User: The target is an aldo/keto reductase from Actinomycetes.

Target sequence: MDQDLTTTRTAEPVLGAMYFGTRADDALSFDLLDAFVDQGGRWIDTANCYAFWEDPSGVGGQSERVLGRWFAARPGMRERVRLATKVRHQPLVPHEWPSSAEGLSAEAIERGFAASLDRLGLDSVDLLWAHAEDRSVPLDETVAAFGELVADGRAGRLGASNHAAWRVEQARAIAREQGVEPWTAVQLRYSYVVPRPGVTLPEGGHVHAERDHSTTRARRASTCGRTRPC

Starting nanobody, numbered sequentially along the chain: QVQLVESGGGSVQAGGSLRLSCAASGVTDGIYIMGWFRQAPGKQREFVAAIYVESGKTYYADSVKGRFTITRDNAKNTMYLQMDSLKPEDTAVYYCNARALPDPLYTKSYWGQGTQVTVSS

The predicted pose of the binder on its target:
């Protein structure tokens, strides 16, 4: 059995940062992040498009910027956590999605991920997701571009979100043919920290990843994928 | 644990050549990429070159492409960086790097202590 094609089925909690910088200001976001790490949490999940649908600018980056400020305010924290982000869905024209989404050409991946690293103030991330398929781009171009990011150390591992299983297998076969890092993680259902108004952080600041037994797990997101990316 | 030891650094005039070596020892069976990074004073560390252990596929930063060649000797667990047509802007501390995959979600990086390369005009 090939370990390179595994689902993200860890019991380890993942803190979802989707609404940091939009529904949660810096003070609340930092409190949640600090509490998560203090309780032993390590994985933080964001995306370059988070959360354009909640911001008057109509473009993403708010979540990554909050995380960037947090890392700057907490010396040494980068080594205590593992960071995942995603590219594919950033609107190139404000408020226009999915029609202006960046996609997964080599140029789009390079530009979009460079912008993510800049917002985060980091040299690298631990896990980079292809946030959704881009069937307008030859898959070998997409695979090669992600492979370069692993080769030069900007990304640790690669994953696919919102891809058909056969597309993930095709991408892995292409990666093996190209001699580059195959995509090893697949988007899983997982719990987020979802702060309620007025609730203190200790009870709601901890997120557990749900077990993934293939495709049978229920999604937690409401209208994700229909009107906005997840 | 993996230990990485660089050697081969030194001073040369512009247009000269140097060959860096990086010997890996310890528990090396999980290493899937080896590479070189460099850091000039006051600058961030930057990627130079990498090689995938299994496939042998190589990558180079644009600034060194065509001048630097990365190779690996499987029998000696040693990686080399041949640096030709050196320029003053290549002056930096060069670090050997190895990356391992201990599980599906984590990558572990190992770093050498660095070797100085100085290119005078």
């Amino acid at each position: 059995m090939d370990q390179d094609l595994t689902t993200t089925r860890t019991a380890e909690p993942v803190l979802g940062a989707m609404y940091f910088g939009t529904r949660a200001d810096d003070a609340l976001s930092f409190d949640l992040l600090d509490a998560f790490v203090d309780q032993g949490g390590r994985w933080i999940d964001t995306a370059n498009c988070y959360a354009f649908w909640e911001d008057p600018s109509g473009v993403g980056g708010q979540s990554e910027r909050v995380l960037g400020r947090w890392f700057a305010a907490r010396p040494g924290m980068r080594e205590r956590v593992r960071l995942a982000t995603k590219v594919r869905h950033q609107p190139l024209v404000p408020h226009e999605w999915p029609s202006s989404a960046e996609g997964l050409s080599a140029e789009a991946i390079e530009r979009g991920f460079a912008a993510s690293l800049d917002r985060l103030g980091l040299d690298s991330v631990d896990l980079l997701w292809a946030h959704a398929e881009d069937r307008s781009v030859p898959l070998d171009e997409t695979v090669a571009a992600f492979g370069e990011l692993v080769a030069d150390g900007r990304a640790g591992r690669l994953g696919a979100s919102n891809h058909a299983a056969w597309r993930v297998e095709q991408a892995r076969a292409i990666a093996r043919e190209q001699g580059v890092e195959p995509w090893t993680a697949v988007q899983l259902r997982y719990s987020y920290v979802v702060p309620r108004p007025g609730v203190t952080l200790p009870e709601g600041g901890h997120v557990h990843a749900e077990r993934d037994h293939s495709t049978t797990r229920a999604r937690r997101a409401s209208t994700c994928g229909r009107t906005r990316p997840c | 644990q993996v230990q990485l030891v660089e050697s081969g650094g030194g001073s040369v005039q512009a247009g000269g050549s140097l060959r860096l070596s990086c010997a890996a020892s310890g528990v090396t069976d999980g290493i899937y990429i080896m590479g070189w990074f460099r850091q000039a004073p006051g600058k961030q560390r930057e990627f130079v070159a990498a090689i995938y252990v299994e496939s042998g596929k190589t990558y180079y930063a644009d600034s060194v492409k065509g001048r630097f060649t990365i190779t690996r000797d499987n029998a000696k667990n040693t990686m080399y960086l041949q640096m030709d047509s050196l320029k003053p802007e290549d002056t930096a501390v060069y670090y050997c790097n190895a990356r391992a995959l201990p599980d599906p979600l984590y990558t572990k990086s190992y770093w050498g202590q660095g070797t100085q390369v100085t290119v005078s005009s």

Advisor: All structures and binding effects here are computed predictions, not laboratory measurements.

User: The first step pairs S55E in CDR2 with P104N in CDR3. What is the predicted consequence for binding?

Advisor: Greatly reduced predicted binding. In the starting design, our reference, Ser55 hydrogen-bonds to the backbone of target Gly179, while Pro104 rests on target Thr6 and makes a backbone hydrogen bond to target Arg157. The variant has no reliable pose, so neither mutation can be singled out.

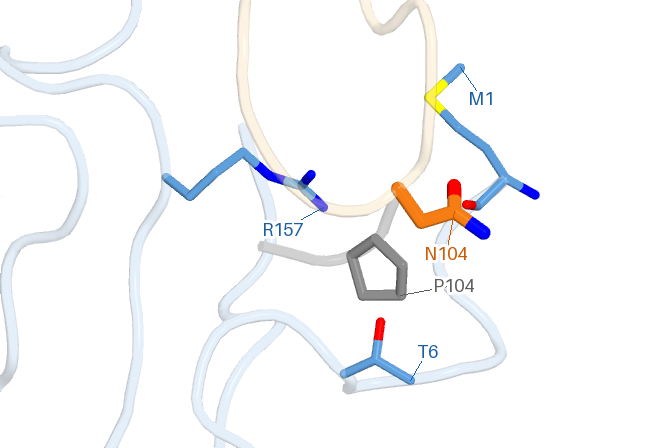
P104N beside target Met1, Thr6 and Arg157, with the old side chain gray, the new one orange and target residues blue. Here and below, any dashes link polar atoms that lie close in one sampled model; the discussion ignores those that don't recur across predictions.

User: Do Y32R and I33W in CDR1, with A50V in CDR2, reduce affinity?

Advisor: Yes, predicted affinity falls sharply. Binder Tyr32 and Ile33 lie against target Val150, Tyr32 also hydrogen-bonds to the target's Gly156 backbone, and Ala50 grazes target Ala151. The variant cannot be placed with confidence. Larger side chains may crowd this target helix.

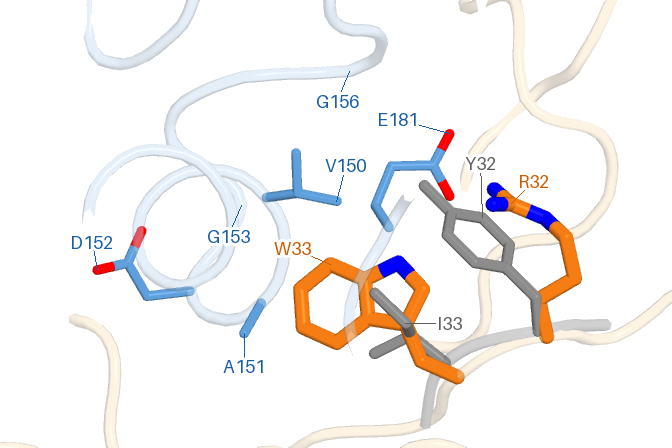
Y32R and I33W overlaid on the reference pose, near target Val150, Ala151 and Gly156.

User: Which binds more tightly, the reference or the CDR3 variant P102E?

Advisor: The variant, by a wide predicted margin, and it becomes the reference. Binder Pro102 has no lasting contact, whereas Glu102 forms a salt bridge with Arg82 on a target strand. Binder Asp103 joins it, so charge pairing probably drives the gain, even though binder Tyr106 loses its hydrogen bonds to target Glu12 and Trp43.

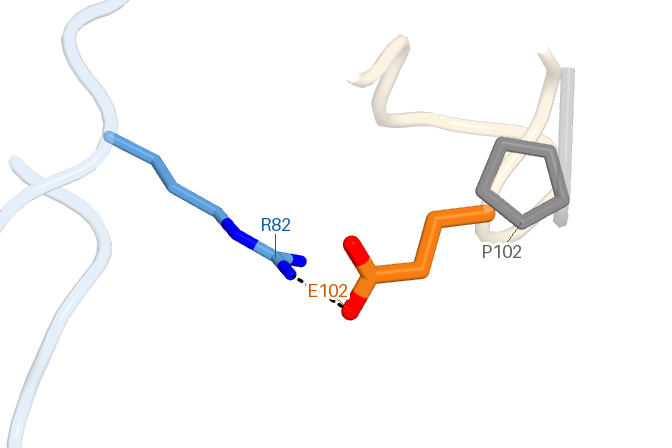
P102E beside target Arg82.

User: How would you categorise L101Q with P104R, both in CDR3?

Advisor: Affinity-reducing, in the prediction. Binder Gln101 lies against target Arg157 as leucine does, but Arg104 loses proline's backbone hydrogen bond to that residue. Binder Glu102 and Asp103 also lose their bridges to target Arg82. Added positive charge may unsettle a loop that faces arginines.

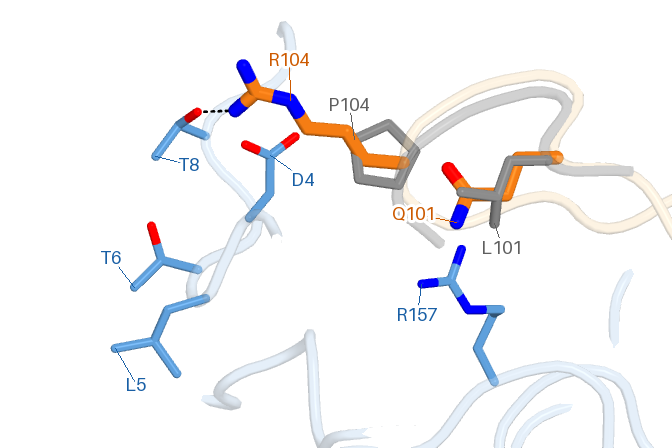
L101Q and P104R near target Asp4, Thr6 and Arg157.

User: Is binding worse or better with L105Y in CDR3?

Advisor: It is predicted to be worse. Binder Leu105 nestles against target Trp43 and Ala185, while tyrosine keeps only Ala185. Binder Tyr106 picks up contact with Trp43, apparently without compensating. Leucine's branched shape may fit this hydrophobic spot better than a flat ring.

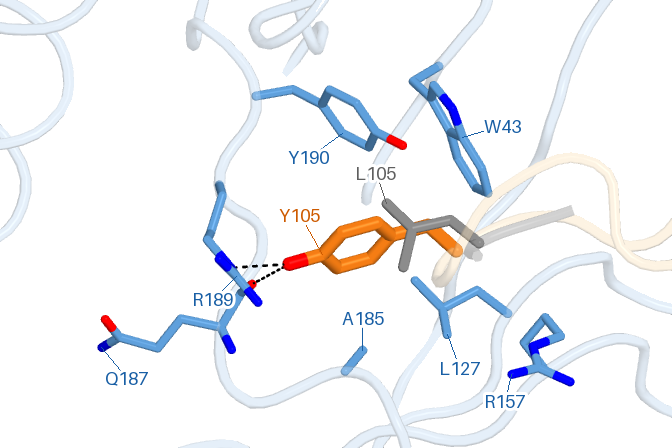
L105Y near target Trp43, Arg157 and Ala185.

User: What does S55G in CDR2, together with E102Y in CDR3, do to binding?

Advisor: Predicted binding drops steeply. Binder Gly55 gives up serine's hydrogen bond to target Gly179, and uncharged Tyr102 cannot replace the salt bridge to target Arg82. Neither holds a stable contact. Losing the bridge probably matters, given the gain from P102E, but the serine may count too.

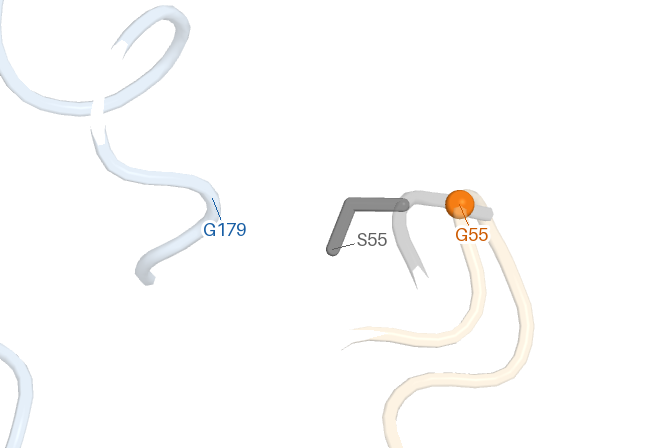
S55G beside target Gly179.

User: Does T107K in CDR3 lower affinity?

Advisor: Yes, the predicted loss is large. Binder Thr107 only brushes target Gly156 and Arg157. Lysine gains a salt bridge to target Glu181 but brings its positive charge close to Arg157, and binder Leu105 comes off target Trp43. Repulsion and lost packing plausibly outweigh the new bridge.

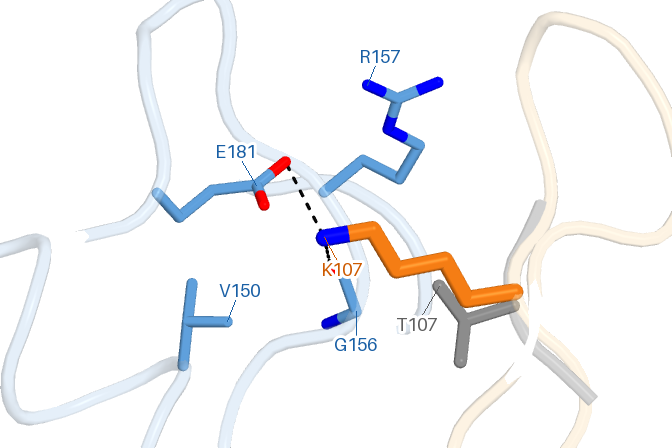
T107K near target Gly156, Arg157 and Glu181.

User: Compare the reference with a variant carrying Y32N, Y59H and Y106L, one in each CDR. Which binds more tightly?

Advisor: The reference is predicted to, by far. Binder Asn32 trades the hydrogen bond to target Gly156 for one to Glu181. Tyr59 covers target Glu148, Ala151 and Val180, but histidine reaches only Ala151. Leu106 keeps target Arg82 and loses Asp126, and binder Glu102 loses its salt bridge. Any of these losses could contribute.

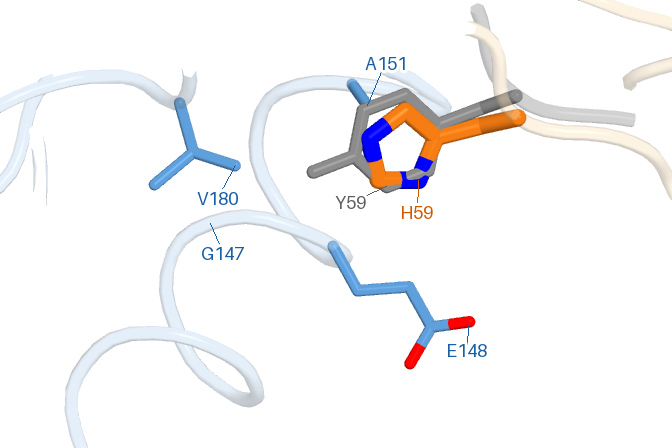
Y59H near target Glu148, Ala151 and Val180.

User: What category fits I33L, A50L and L101K, again spread across the CDRs?

Advisor: Strongly affinity-reducing, as modelled, with no dependable pose. In the reference, binder Ile33, Ala50 and Leu101 sit by target Val150, Ala151 and Arg157 respectively. The leucines might fit the helix poorly, or lysine might repel the arginine.

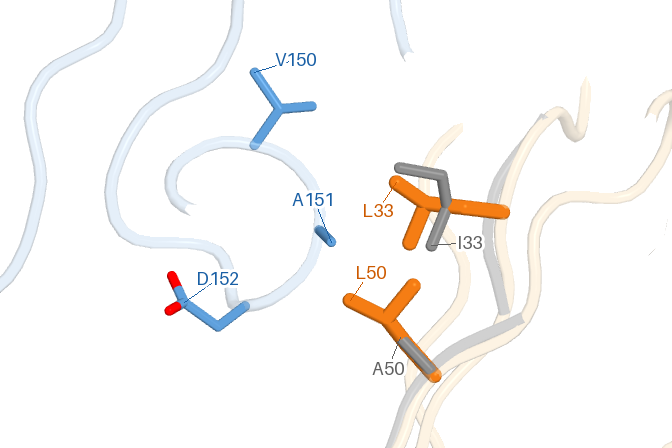
I33L and A50L overlaid on the reference pose, near target Val150, Ala151 and Asp152.

User: Is binding worse or better with Y52F in CDR2 plus D103L and L105F in CDR3?

Advisor: Much worse, by prediction. Binder Phe52 lacks the hydroxyl that bonds to the target's Glu181 backbone, though it adds packing on target Val150 and Ala151. Leu103 forfeits the bridge to target Arg82, and Phe105 only skims target Trp43. Binder Pro104 also loses its bond to target Arg157, so a loosened CDR3 may be responsible.

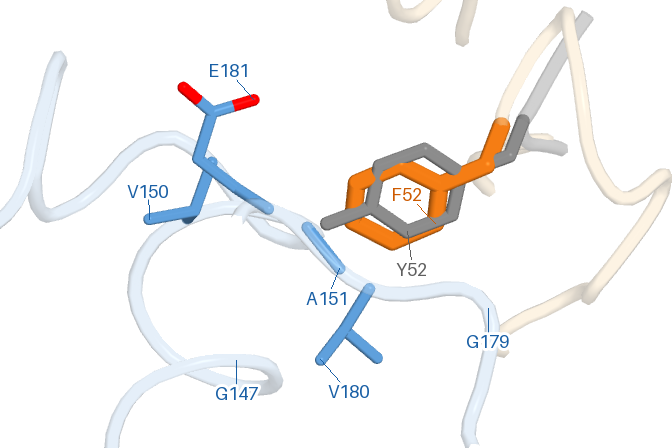
Y52F near target Val150, Ala151, Val180 and Glu181.

User: What is the consequence of Y52V in CDR2 with Y106G in CDR3?

Advisor: Enhanced predicted binding, and this becomes the reference. Binder Val52 gives up tyrosine's contacts with target Val180 and Glu181, and Gly106 gives up packing on target Arg82 and Asp126. Binder Asp103 also loses its Arg82 bridge. However, binder Ala50, Tyr59 and Thr107 settle onto target Ala151, Gly147 and Gly156 respectively. Removing bulk may let the surfaces sit closer, though neither mutation is tested alone.

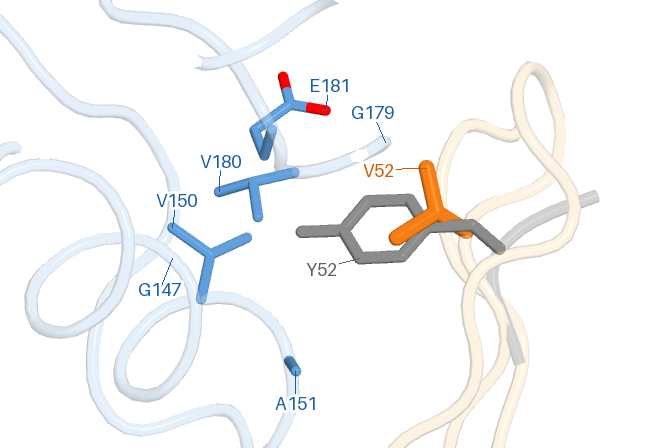
Y52V near target Gly179, Val180 and Glu181.

User: Does Y32S in CDR1, with E102D and L105R in CDR3, reduce affinity?

Advisor: Yes, the computed drop is large. Binder Ser32 loses the hydrogen bond to target Gly156. Asp102 still bridges to target Arg82, while Arg105 keeps target Trp43 and exchanges Ala185 for Leu127. The lost bond or a charge in leucine's hydrophobic spot could explain it.

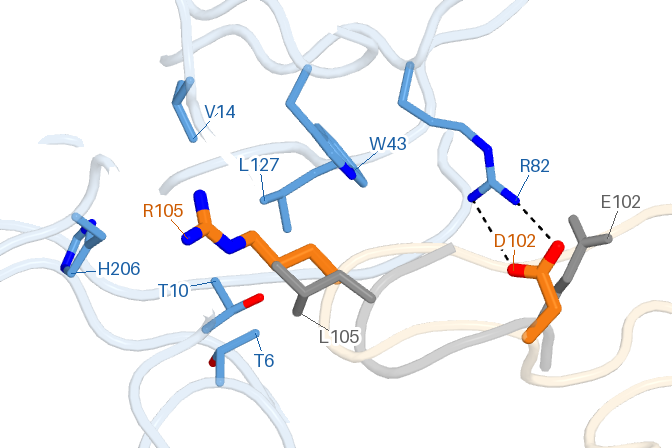
E102D and L105R near target Trp43, Arg82 and Leu127.

User: Which binds more tightly, the reference or a variant with A50P in CDR2 and D103Y and T107N in CDR3?

Advisor: The reference, according to the prediction. Binder Pro50 and Asn107 keep their predecessors' contacts, with target Ala151 and with Gly156 and Arg157. Asp103, despite lying near target Glu12, now bridges to target Arg42, whereas Tyr103 finds no steady partner. That lost charge pair is a plausible cause.

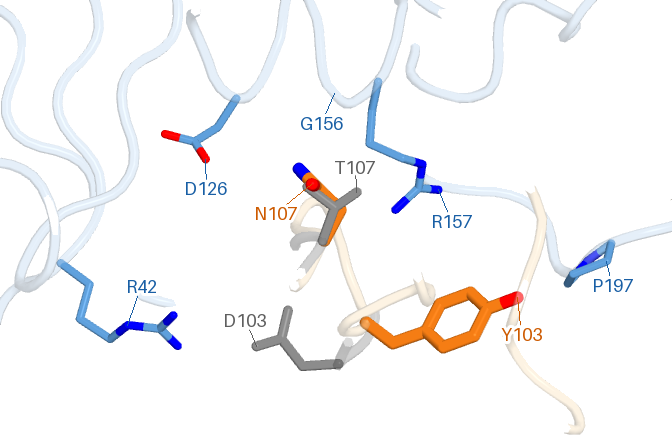
D103Y and T107N near target Arg42, Gly156 and Arg157.

User: How would you classify I33V in CDR1 with R99H and L105E in CDR3?

Advisor: Heavily affinity-reducing in the model, which finds no convincing pose. Binder Arg99 hydrogen-bonds to the backbone of target Val150 and Ala151, which the shorter histidine may not reach. Val33 offers target Val150 less surface, and Glu105 replaces a hydrophobic side chain with an acid. Their shares cannot be separated.

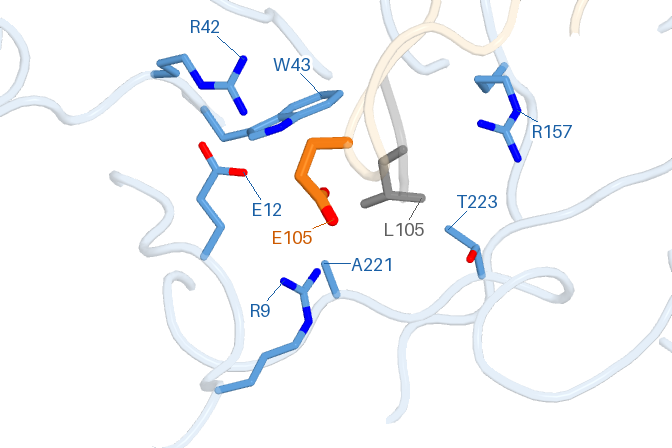
L105E overlaid on the reference pose, near target Arg42, Trp43 and Arg157.

User: Is binding worse or better with Y32H, K57V and L105T, one per CDR?

Advisor: Far worse, as predicted. Binder His32 bonds to target Glu181 instead of Gly156. Val57 keeps target Gly179 but loses Val180, and Thr105 hardly reaches target Trp43. These smaller side chains may leave the interface underpacked.

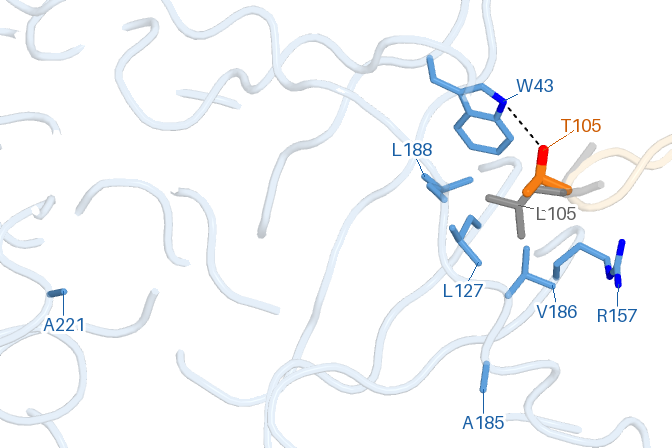
L105T near target Trp43, Arg157 and Ala185.

User: What happens to binding with Y32K in CDR1 plus L101I and P104E in CDR3?

Advisor: Predicted binding improves, and the variant becomes the reference. Binder Lys32 keeps the hydrogen bond to target Gly156 and adds a salt bridge to Glu181, despite lying near Arg157. Ile101 touches target Arg157 more lightly than leucine, while Glu104 preserves the backbone bond to it. Binder Asp103 and Gly106 gain backbone bonds to Arg157, and Asp103 regains target Arg82. Better charge matching may help, but no single mutation can take the credit.

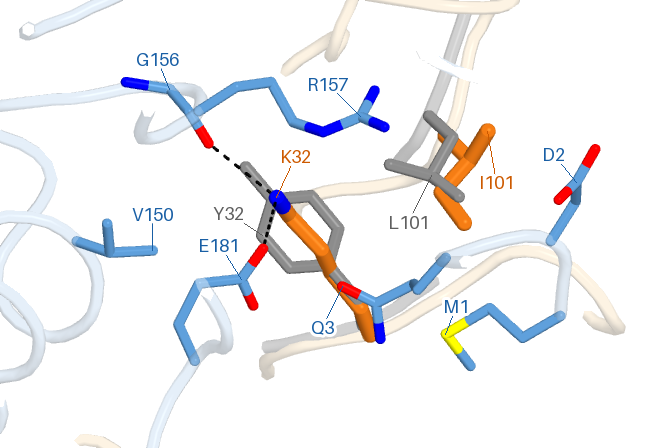
Y32K and L101I near target Gly156, Arg157 and Glu181.

User: Which design is best overall?

Advisor: The one carrying Y32K, Y52V, L101I, P102E, P104E and Y106G. It is predicted to bind far better than the start, with a confidently modelled interface.

Its sequence: QVQLVESGGGSVQAGGSLRLSCAASGVTDGIKIMGWFRQAPGKQREFVAAIVVESGKTYYADSVKGRFTITRDNAKNTMYLQMDSLKPEDTAVYYCNARAIEDELGTKSYWGQGTQVTVSS

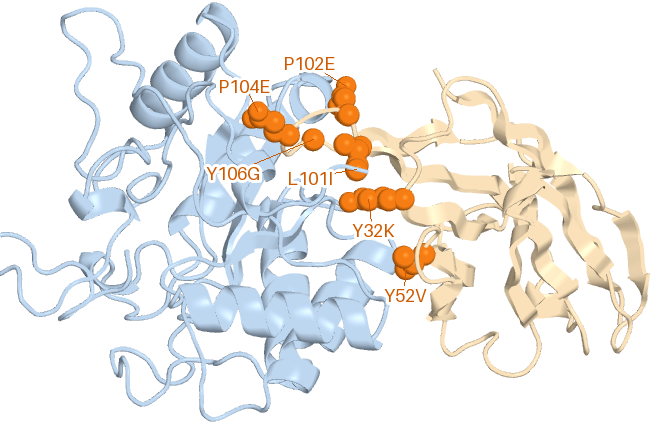
The final complex, with the target pale blue, the binder pale orange and side chains that differ from the start as orange spheres.

User: What does this target want from a binder?

Advisor: The predictions favor an acidic CDR3 facing the target's arginines. Binder Glu102, the best-supported gain, pairs with Arg82, while Asp103 pairs with Arg42 and Arg82. The backbone at binder positions 103, 104 and 106 bonds to target Arg157. Leucine is preferred at binder position 105, against target Trp43: every replacement fares worse, though only tyrosine is tested alone.

Along the target helix from Gly147 to Asp152, the favored design keeps binder Ile33, framework Phe47, Ala50 and Tyr59 for packing, and Arg99 for hydrogen bonds. Binder Ser55 and Lys57 hold the target's Gly179 loop. Binder position 32 seems to need a side chain that reaches target Gly156, as tyrosine and lysine do, and small residues are favored as a pair at 52 and 106.

The predictions argue against lysine at binder position 107 and a ring at 105. Less certainly, because these changes come in combinations, they disfavor removing the acids at 102 and 103, placing positive charge at 101 or 104, and adding bulk at 33 or 50.